Designing a Minibinder for EthD

The target is EthD, a bacterial ethyl tert-butyl ether degradation protein. Its site combines a helical surface, a short loop and an adjoining strand, which an 88-residue minibinder meets mainly through its first two helices.

Target sequence: MPKLIVLYPQPANVATFEQRYRSEHAPMVVQKVPGLKKFLAAQVLGTPAGAAPYQRVAELYFDSMESLQAAMTSEGGKATVAHAMEISTGGPPIVLIAEDDKAV

Starting binder sequence: SDDDDGNDADDEAIIFLIKQLRNPKFMRSFLRNVLKNLIKDYFDGKISFKTMLRKFRKFRKVLEPEMKEVFDRQFKELFAEAKKKKAQ

Computed backbone of the complex, before any changes:
Amino acid sequence: MPKLIVLYPQPANVATFEQRYRSEHAPMVVQKVPGLKKFLAAQVLGTPAGAAPYQRVAELYFDSMESLQAAMTSEGGKATVAHAMEISTGGPPIVLIAEDDKAV
Amino acid sequence: SDDDDGNDADDEAIIFLIKQLRNPKFMRSFLRNVLKNLIKDYFDGKISFKTMLRKFRKFRKVLEPEMKEVFDRQFKELFAEAKKKKAQ
Repeated sequence: MPKLIVLYPQPANVATFEQRYRSEHAPMVVQKVPGLKKFLAAQVLGTPAGAAPYQRVAELYFDSMESLQAAMTSEGGKATVAHAMEISTGGPPIVLIAEDDKAV
Repeated sequence: SDDDDGNDADDEAIIFLIKQLRNPKFMRSFLRNVLKNLIKDYFDGKISFKTMLRKFRKFRKVLEPEMKEVFDRQFKELFAEAKKKKAQ
């Protein structure tokens, strides 16, 4: 399945970012992103060497690359990206397009 | 005017994504979807022709030269297709 991976740079205020992510952003993703099949969001706890450059990583799964592209350009997708940009006070989110290997 | 879509945040989301996407095949498909939705908004009466062209030019401005040419061709084709379907 293809997916969007979203990395949020360390924000200016972690508590504020986390509150807005949990109360506003994550519900918006679930409610407004069409064709979304699976949504995983995790707080980054750090690295073995210390602090990580990202506060959160999210993965948004779709049935196909076509569905993923349609979602990104939809009303709900655009609103969700705009909100991600707004709450990501540490800099623009990093967006990656990837596909999981097939299970063996 | 009533033809001014003040949702610049949505436009900025598209521009942000254009700047992050470097794979030409994915970019061509993405731009096609952007144009389909933009043209649909016009024919559905959600935006004016003037607003549609303003958004088209805004997105075009941030594209690399070869993608500008693709974008122009896609717009002409998709607009003609949408116009034909509306007339039926």

All structures and binding effects here are computed estimates that only experiments could confirm. Substitutions are always in the binder, and each mutant is built from and compared with the incumbent, the best design so far.

In the binder's first helix, D10 lies against target K78 near the like-charged E75, and A13 touches target K78 and V81. Is D10E + A13V predicted to impair binding? No; binding is left about intact, and the starting design stays. E10 forms a salt bridge with K78 and V13 reaches target A82, but a negative charge remains beside E75, perhaps offsetting these gains.

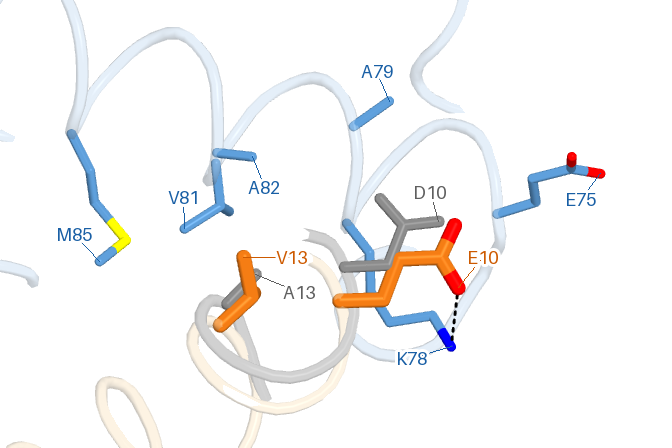
D10E + A13V near target E75, K78, V81 and A82, with old side chains gray, new ones orange and target residues blue. These views use one predicted model apiece and draw its polar contacts as dashes; some don't hold up in repeat predictions, and the text doesn't count them.

Besides D10 near target E75, the binder has N33, in its second helix, resting on target T73. Is the predicted effect of D10N + N33L on affinity positive, negative, or null? Positive, and this mutant becomes the incumbent. N10 hydrogen-bonds to target E75 and the A79 backbone, while L33 covers target Q69 and T73. Relief of charge repulsion and broader packing may both contribute.

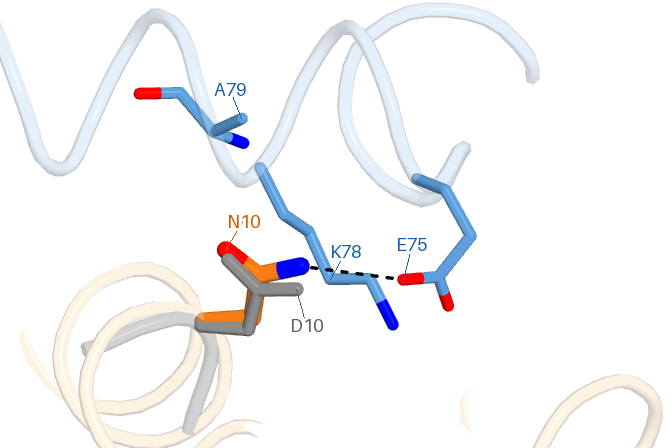
D10N beside target E75, K78 and A79.

Binder A9 grazes target A82, I14 sits against target T73 and K78, and I18 has no lasting contact. Is modelled binding impaired by A9R + I14M + I18F? Not at all; it's enhanced, and all three substitutions carry forward. R9 forms a salt bridge with target E86, M14 keeps the old partners, and F18 still makes no steady contact. The charge pair is the likeliest explanation, though it is not tested alone.

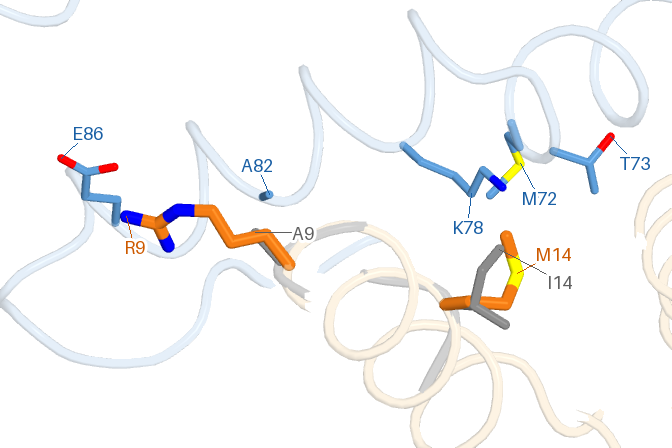
A9R and I14M with target T73, K78, A82 and E86.

Binder F16 fills a hydrophobic patch of target V81, M85, P92, P93 and V95. L17 meets target M72, V81 and V95, and F30 meets target Q69, M72 and T73. Does F16R + L17W + F30M impair predicted binding? Yes, severely. M30 keeps its partners, but R16 retains only M85 and W17 only V95. A charge and a bulky ring probably fit this greasy surface poorly.

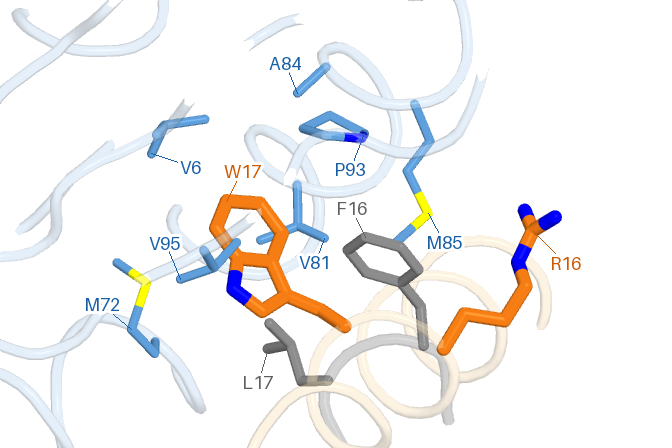
F16R and L17W among target M72, V81, M85, P93 and V95.

Binder L21, in the loop between the helices, leans on target I97, while F16 occupies the hydrophobic patch. Is the computed effect of F16L + L21N positive, negative, or null? Roughly null, so the incumbent stays. L16 holds target M85 and P93, and N21 only brushes I97. The thinner contacts do not explain the tie, but it suggests that neither original side chain is indispensable.

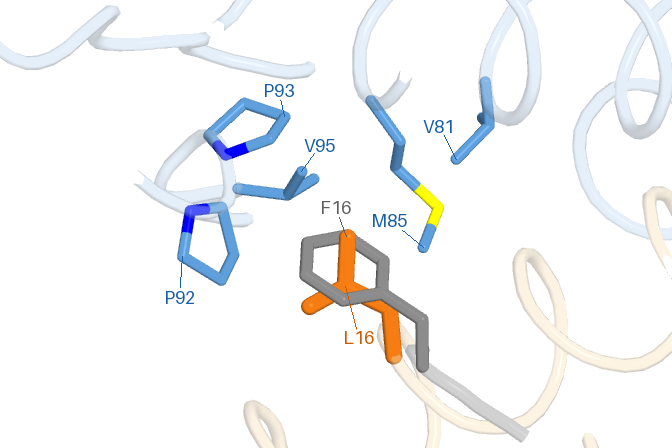
F16L against target V81, M85, P92, P93 and V95.

Binder R9 pairs with target E86, and Q20 hydrogen-bonds to the backbone of target P93 and V95. Is predicted binding impaired by R9N + Q20V? Yes, greatly. N9 and V20 merely skim target A82 and V95, respectively. Asparagine has no charge to offer and valine's side chain cannot hydrogen-bond, so two polar anchors vanish together, the likely cause.

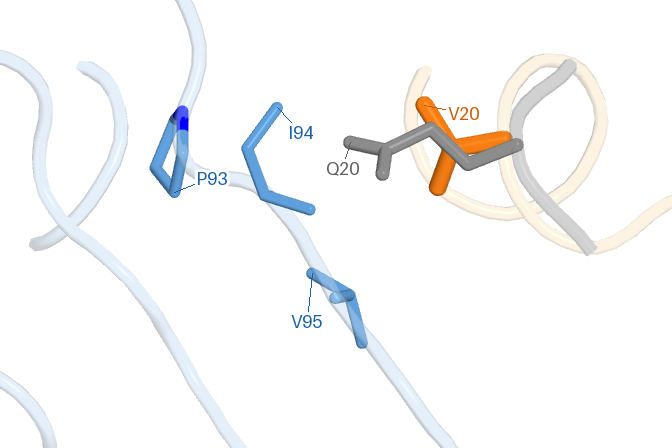
Q20V beside target P93, I94 and V95.

With R9 bridging to target E86 and M14 lying on target T73 and K78, is R9A + M14I expected to impair binding? Yes, binding is impaired. The salt bridge disappears, and I14 keeps only K78. Since F18 is still present, the earlier gain seems to depend on R9, M14 or both.

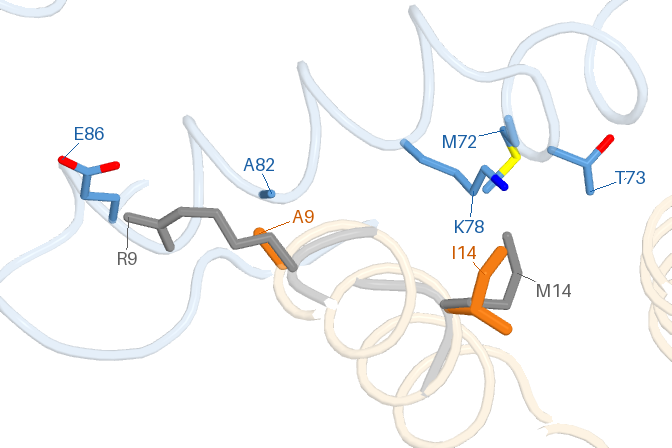
R9A and M14I with target T73, K78, A82 and E86.

Binder A13 nestles against target V81 and A82, F16 covers the neighboring patch, and N37 hydrogen-bonds to the target T73 backbone. Is the predicted effect of A13L + F16L + N37V positive, negative, or null? Strongly negative, with no reliable placement of the binder. L16 was tolerated earlier, so crowding at position 13 or loss of the N37 bond is more suspect.

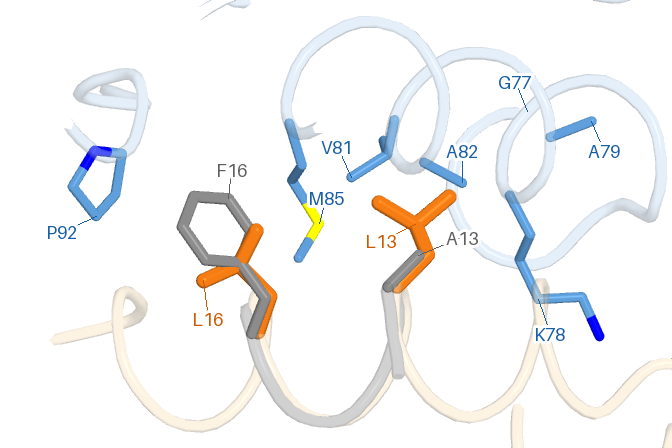
A13L and F16L, overlaid on the incumbent's pose, near target V81, A82, M85 and P92.

Binder N7, in a loop, grazes target E75, and N37 bonds to target T73. F26, in the second helix, lies on target M65, L68, Q69 and I97. Is computed binding impaired by N7K + F26T + N37R? Yes, heavily, and the model cannot settle on a bound arrangement. Threonine is probably too small to replace the ring, although the other substitutions may share the blame.

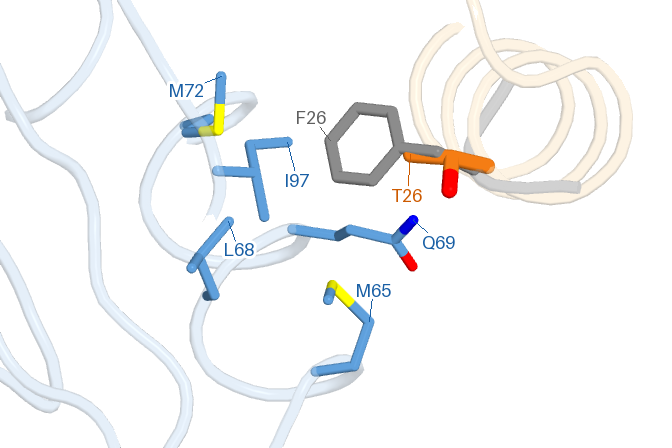
F26T among target M65, L68, Q69 and I97.

Along the first helix, A13 faces target V81 and A82, M14 faces target T73 and K78, and F16 fills the hydrophobic patch. Does A13Y + M14L + F16V impair modelled binding? Yes, drastically; no trustworthy complex emerges. Tyrosine may be too large for alanine's space, and valine too short to span the patch.

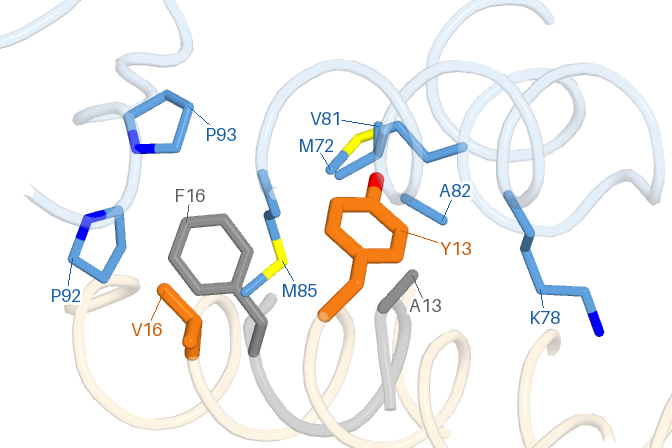
A13Y and F16V near target K78, V81, A82, M85 and P93.

Binder R9 pairs with target E86, N10 bonds to target E75, and R32 has no stable partner. Is the expected effect of R9A + N10D + R32K positive, negative, or null? Negative. The salt bridge goes, D10 again puts a negative charge near E75, and K32 stays unengaged. Poorer charge matching is the probable reason.

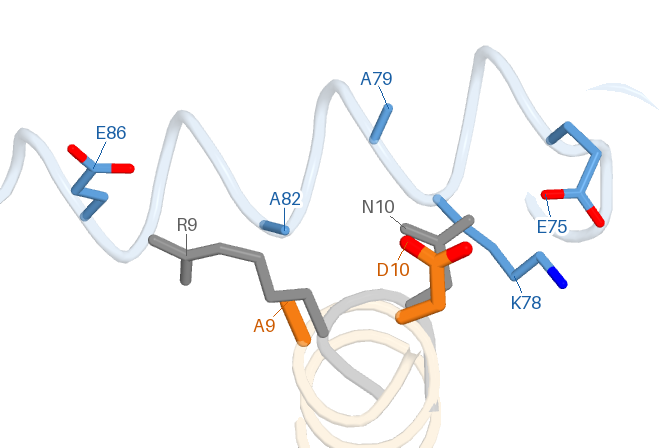
R9A and N10D with target E75, K78, A82 and E86.

Binder F26 spans target M65, L68, Q69 and I97, while N37 holds the target T73 backbone. Is predicted binding impaired by F26L + N37T? Yes, sharply. L26 keeps a backbone hydrogen bond to Q69 but packs only against M65, and T37 loses hold of the target. Both replacements appear to lack the necessary reach.

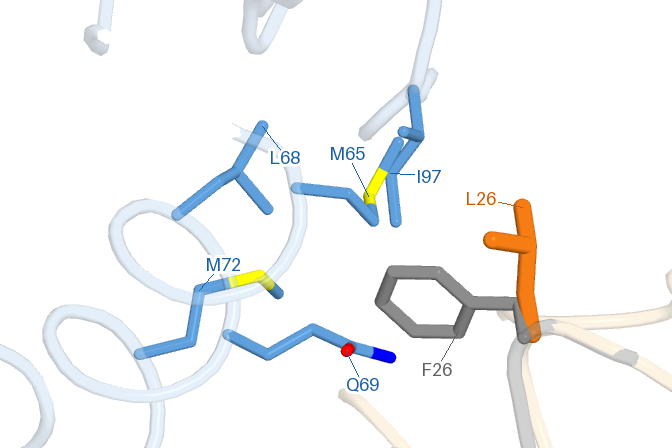
F26L beside target M65, L68, Q69 and I97.

F16 sits in the target's hydrophobic patch, next to the bonds from Q20 to target P93 and V95. Does F16M + Q20M impair computed binding? Yes, by a wide margin. M16 touches only target M85, and M20 rests on V95 without hydrogen bonding. Because leucine was tolerated at 16, the missing glutamine amide is a plausible cause.

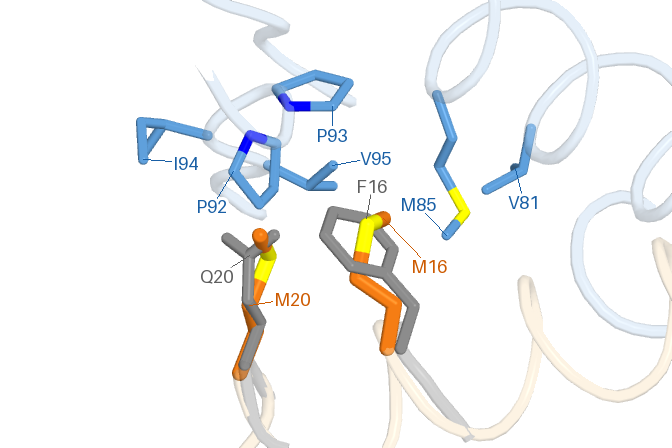
F16M and Q20M near target M85, P93 and V95.

Binder L17 touches target M72, V81 and V95, while F30 and L33 cover target Q69 and T73, with F30 also reaching M72. Is the modelled effect of L17I + F30S + L33V positive, negative, or null? Very negative, leaving the binder's position uncertain. Serine removes a large nonpolar surface, and the beta-branched isoleucine and valine may suit these helices less well than leucine.

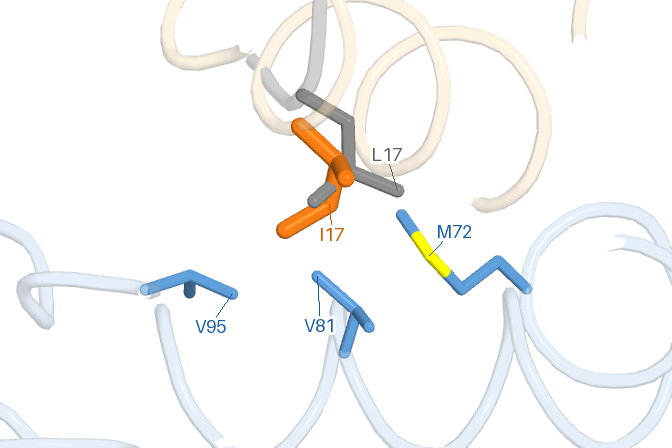
L17I with target M72, V81 and V95.

R9 pairs with target E86, F16 fills the patch, and Q20 bonds to the target backbone. Is binding predicted to be impaired by R9F + F16W + Q20Y? Yes, badly, and no dependable docking is found. The larger aromatic rings may crowd the site, while the arginine charge and glutamine amide are sacrificed.

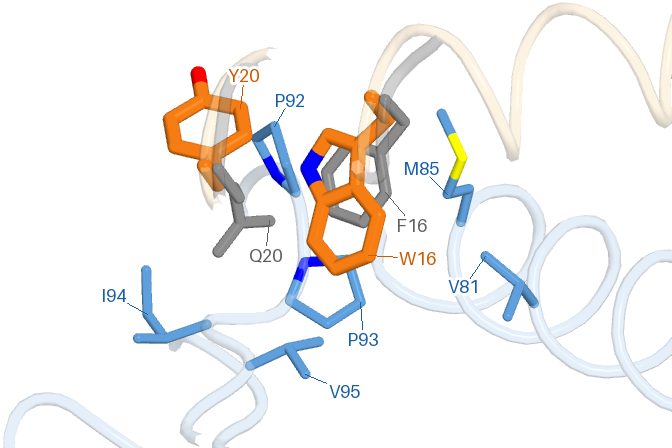
F16W and Q20Y near target V81, M85, P93 and V95.

Binder N7 skims target E75, L17 meets target M72, V81 and V95, and F26 lies over target M65, L68, Q69 and I97. Does N7F + L17F + F26L impair predicted binding? Yes, markedly. F7 finds no steady partner, F17 trades V81 for target L4, and L26 keeps only M65. The shrunken footprint at 26 is again a likely contributor.

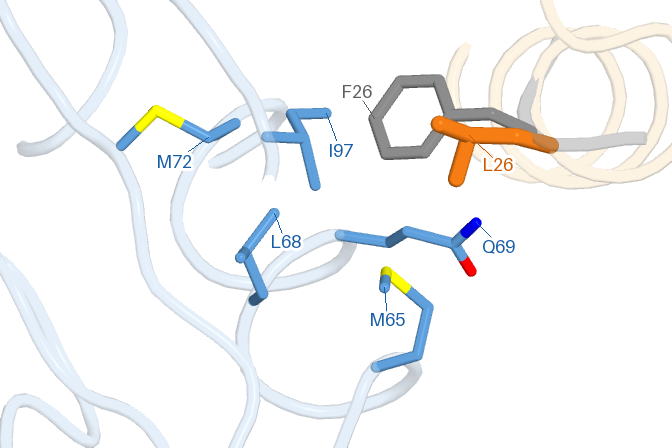
F26L among target M65, L68, Q69, M72 and I97.

Binder R9 reaches target E86, L21 touches target I97, and L33 covers target Q69 and T73. Is the computed effect of R9E + L21N + L33K positive, negative, or null? Strongly negative. K33 gains a salt bridge to target E66 but leaves T73, E9 cannot pair with E86, and Q20 loses its bond to target P93. N21 was tolerated before, which points toward positions 9 and 33.

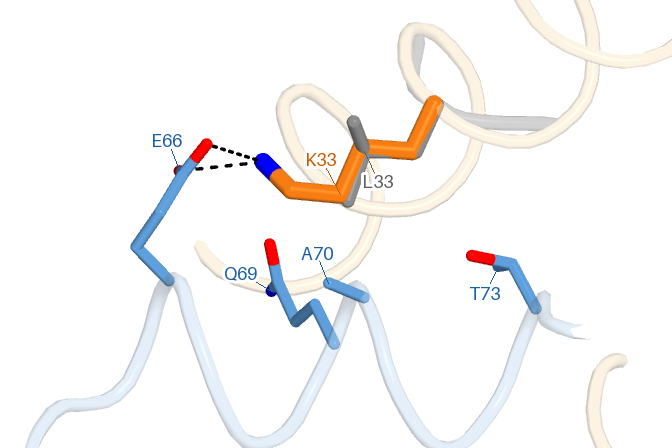
L33K with target E66, Q69, A70 and T73.

L21 and F26 both touch target I97, with F26 extending to target M65, L68 and Q69, and L33 lies on target Q69 and T73. Is modelled binding impaired by L21Y + F26L + L33R? Yes, severely. Y21 keeps I97 and R33 pairs with target E66, but L26 packs only against M65 and Q20 loses its backbone bonds. The new salt bridge apparently cannot repay these losses.

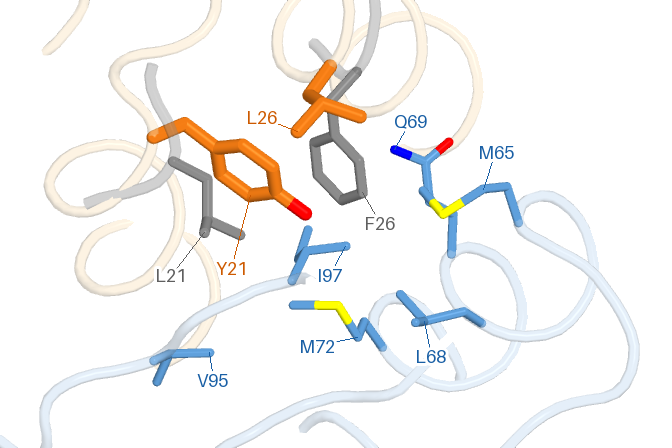
L21Y and F26L near target M65, L68, Q69, V95 and I97.

The best design overall carries A9R + D10N + I14M + I18F + N33L and is predicted to bind far better than the start, with a confidently modelled interface.

Final binder sequence: SDDDDGNDRNDEAMIFLFKQLRNPKFMRSFLRLVLKNLIKDYFDGKISFKTMLRKFRKFRKVLEPEMKEVFDRQFKELFAEAKKKKAQ

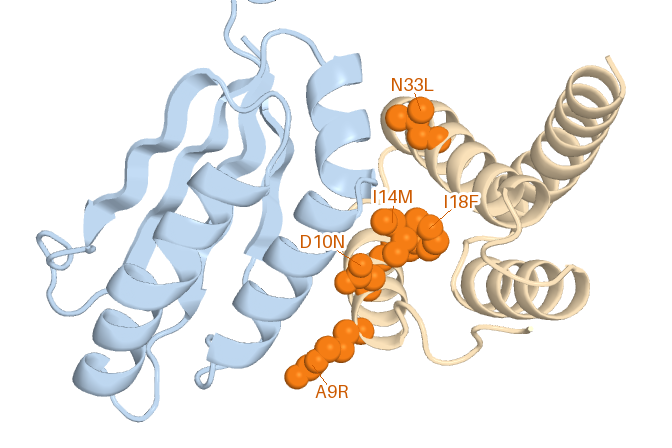
The final complex, with the target pale blue, the binder pale orange and side chains that differ from the start as orange spheres.

For this target, the predictions favor a nonpolar core bordered by well-matched polar groups. In the binder, that means F26 over target M65, L68 and I97, L17 and F30 against target M72, and phenylalanine or leucine at 16 against target M85 and P93. M14 and L33 flank target T73, position 13 suits alanine or valine, and position 21 can accept asparagine. Around the edge, the favored residues are R9 opposite target E86, neutral N10 beside target E75, Q20 bonding to the target P93 and V95 backbone, and N37 bonding to target T73.

The predictions argue against shrinking F26, replacing Q20 or N37, adding bulk at 13 or 17, putting a charge at 16 or 33, and placing acids at 9 or 10. Because every mutant combines substitutions, each of these preferences is an inference rather than an isolated effect.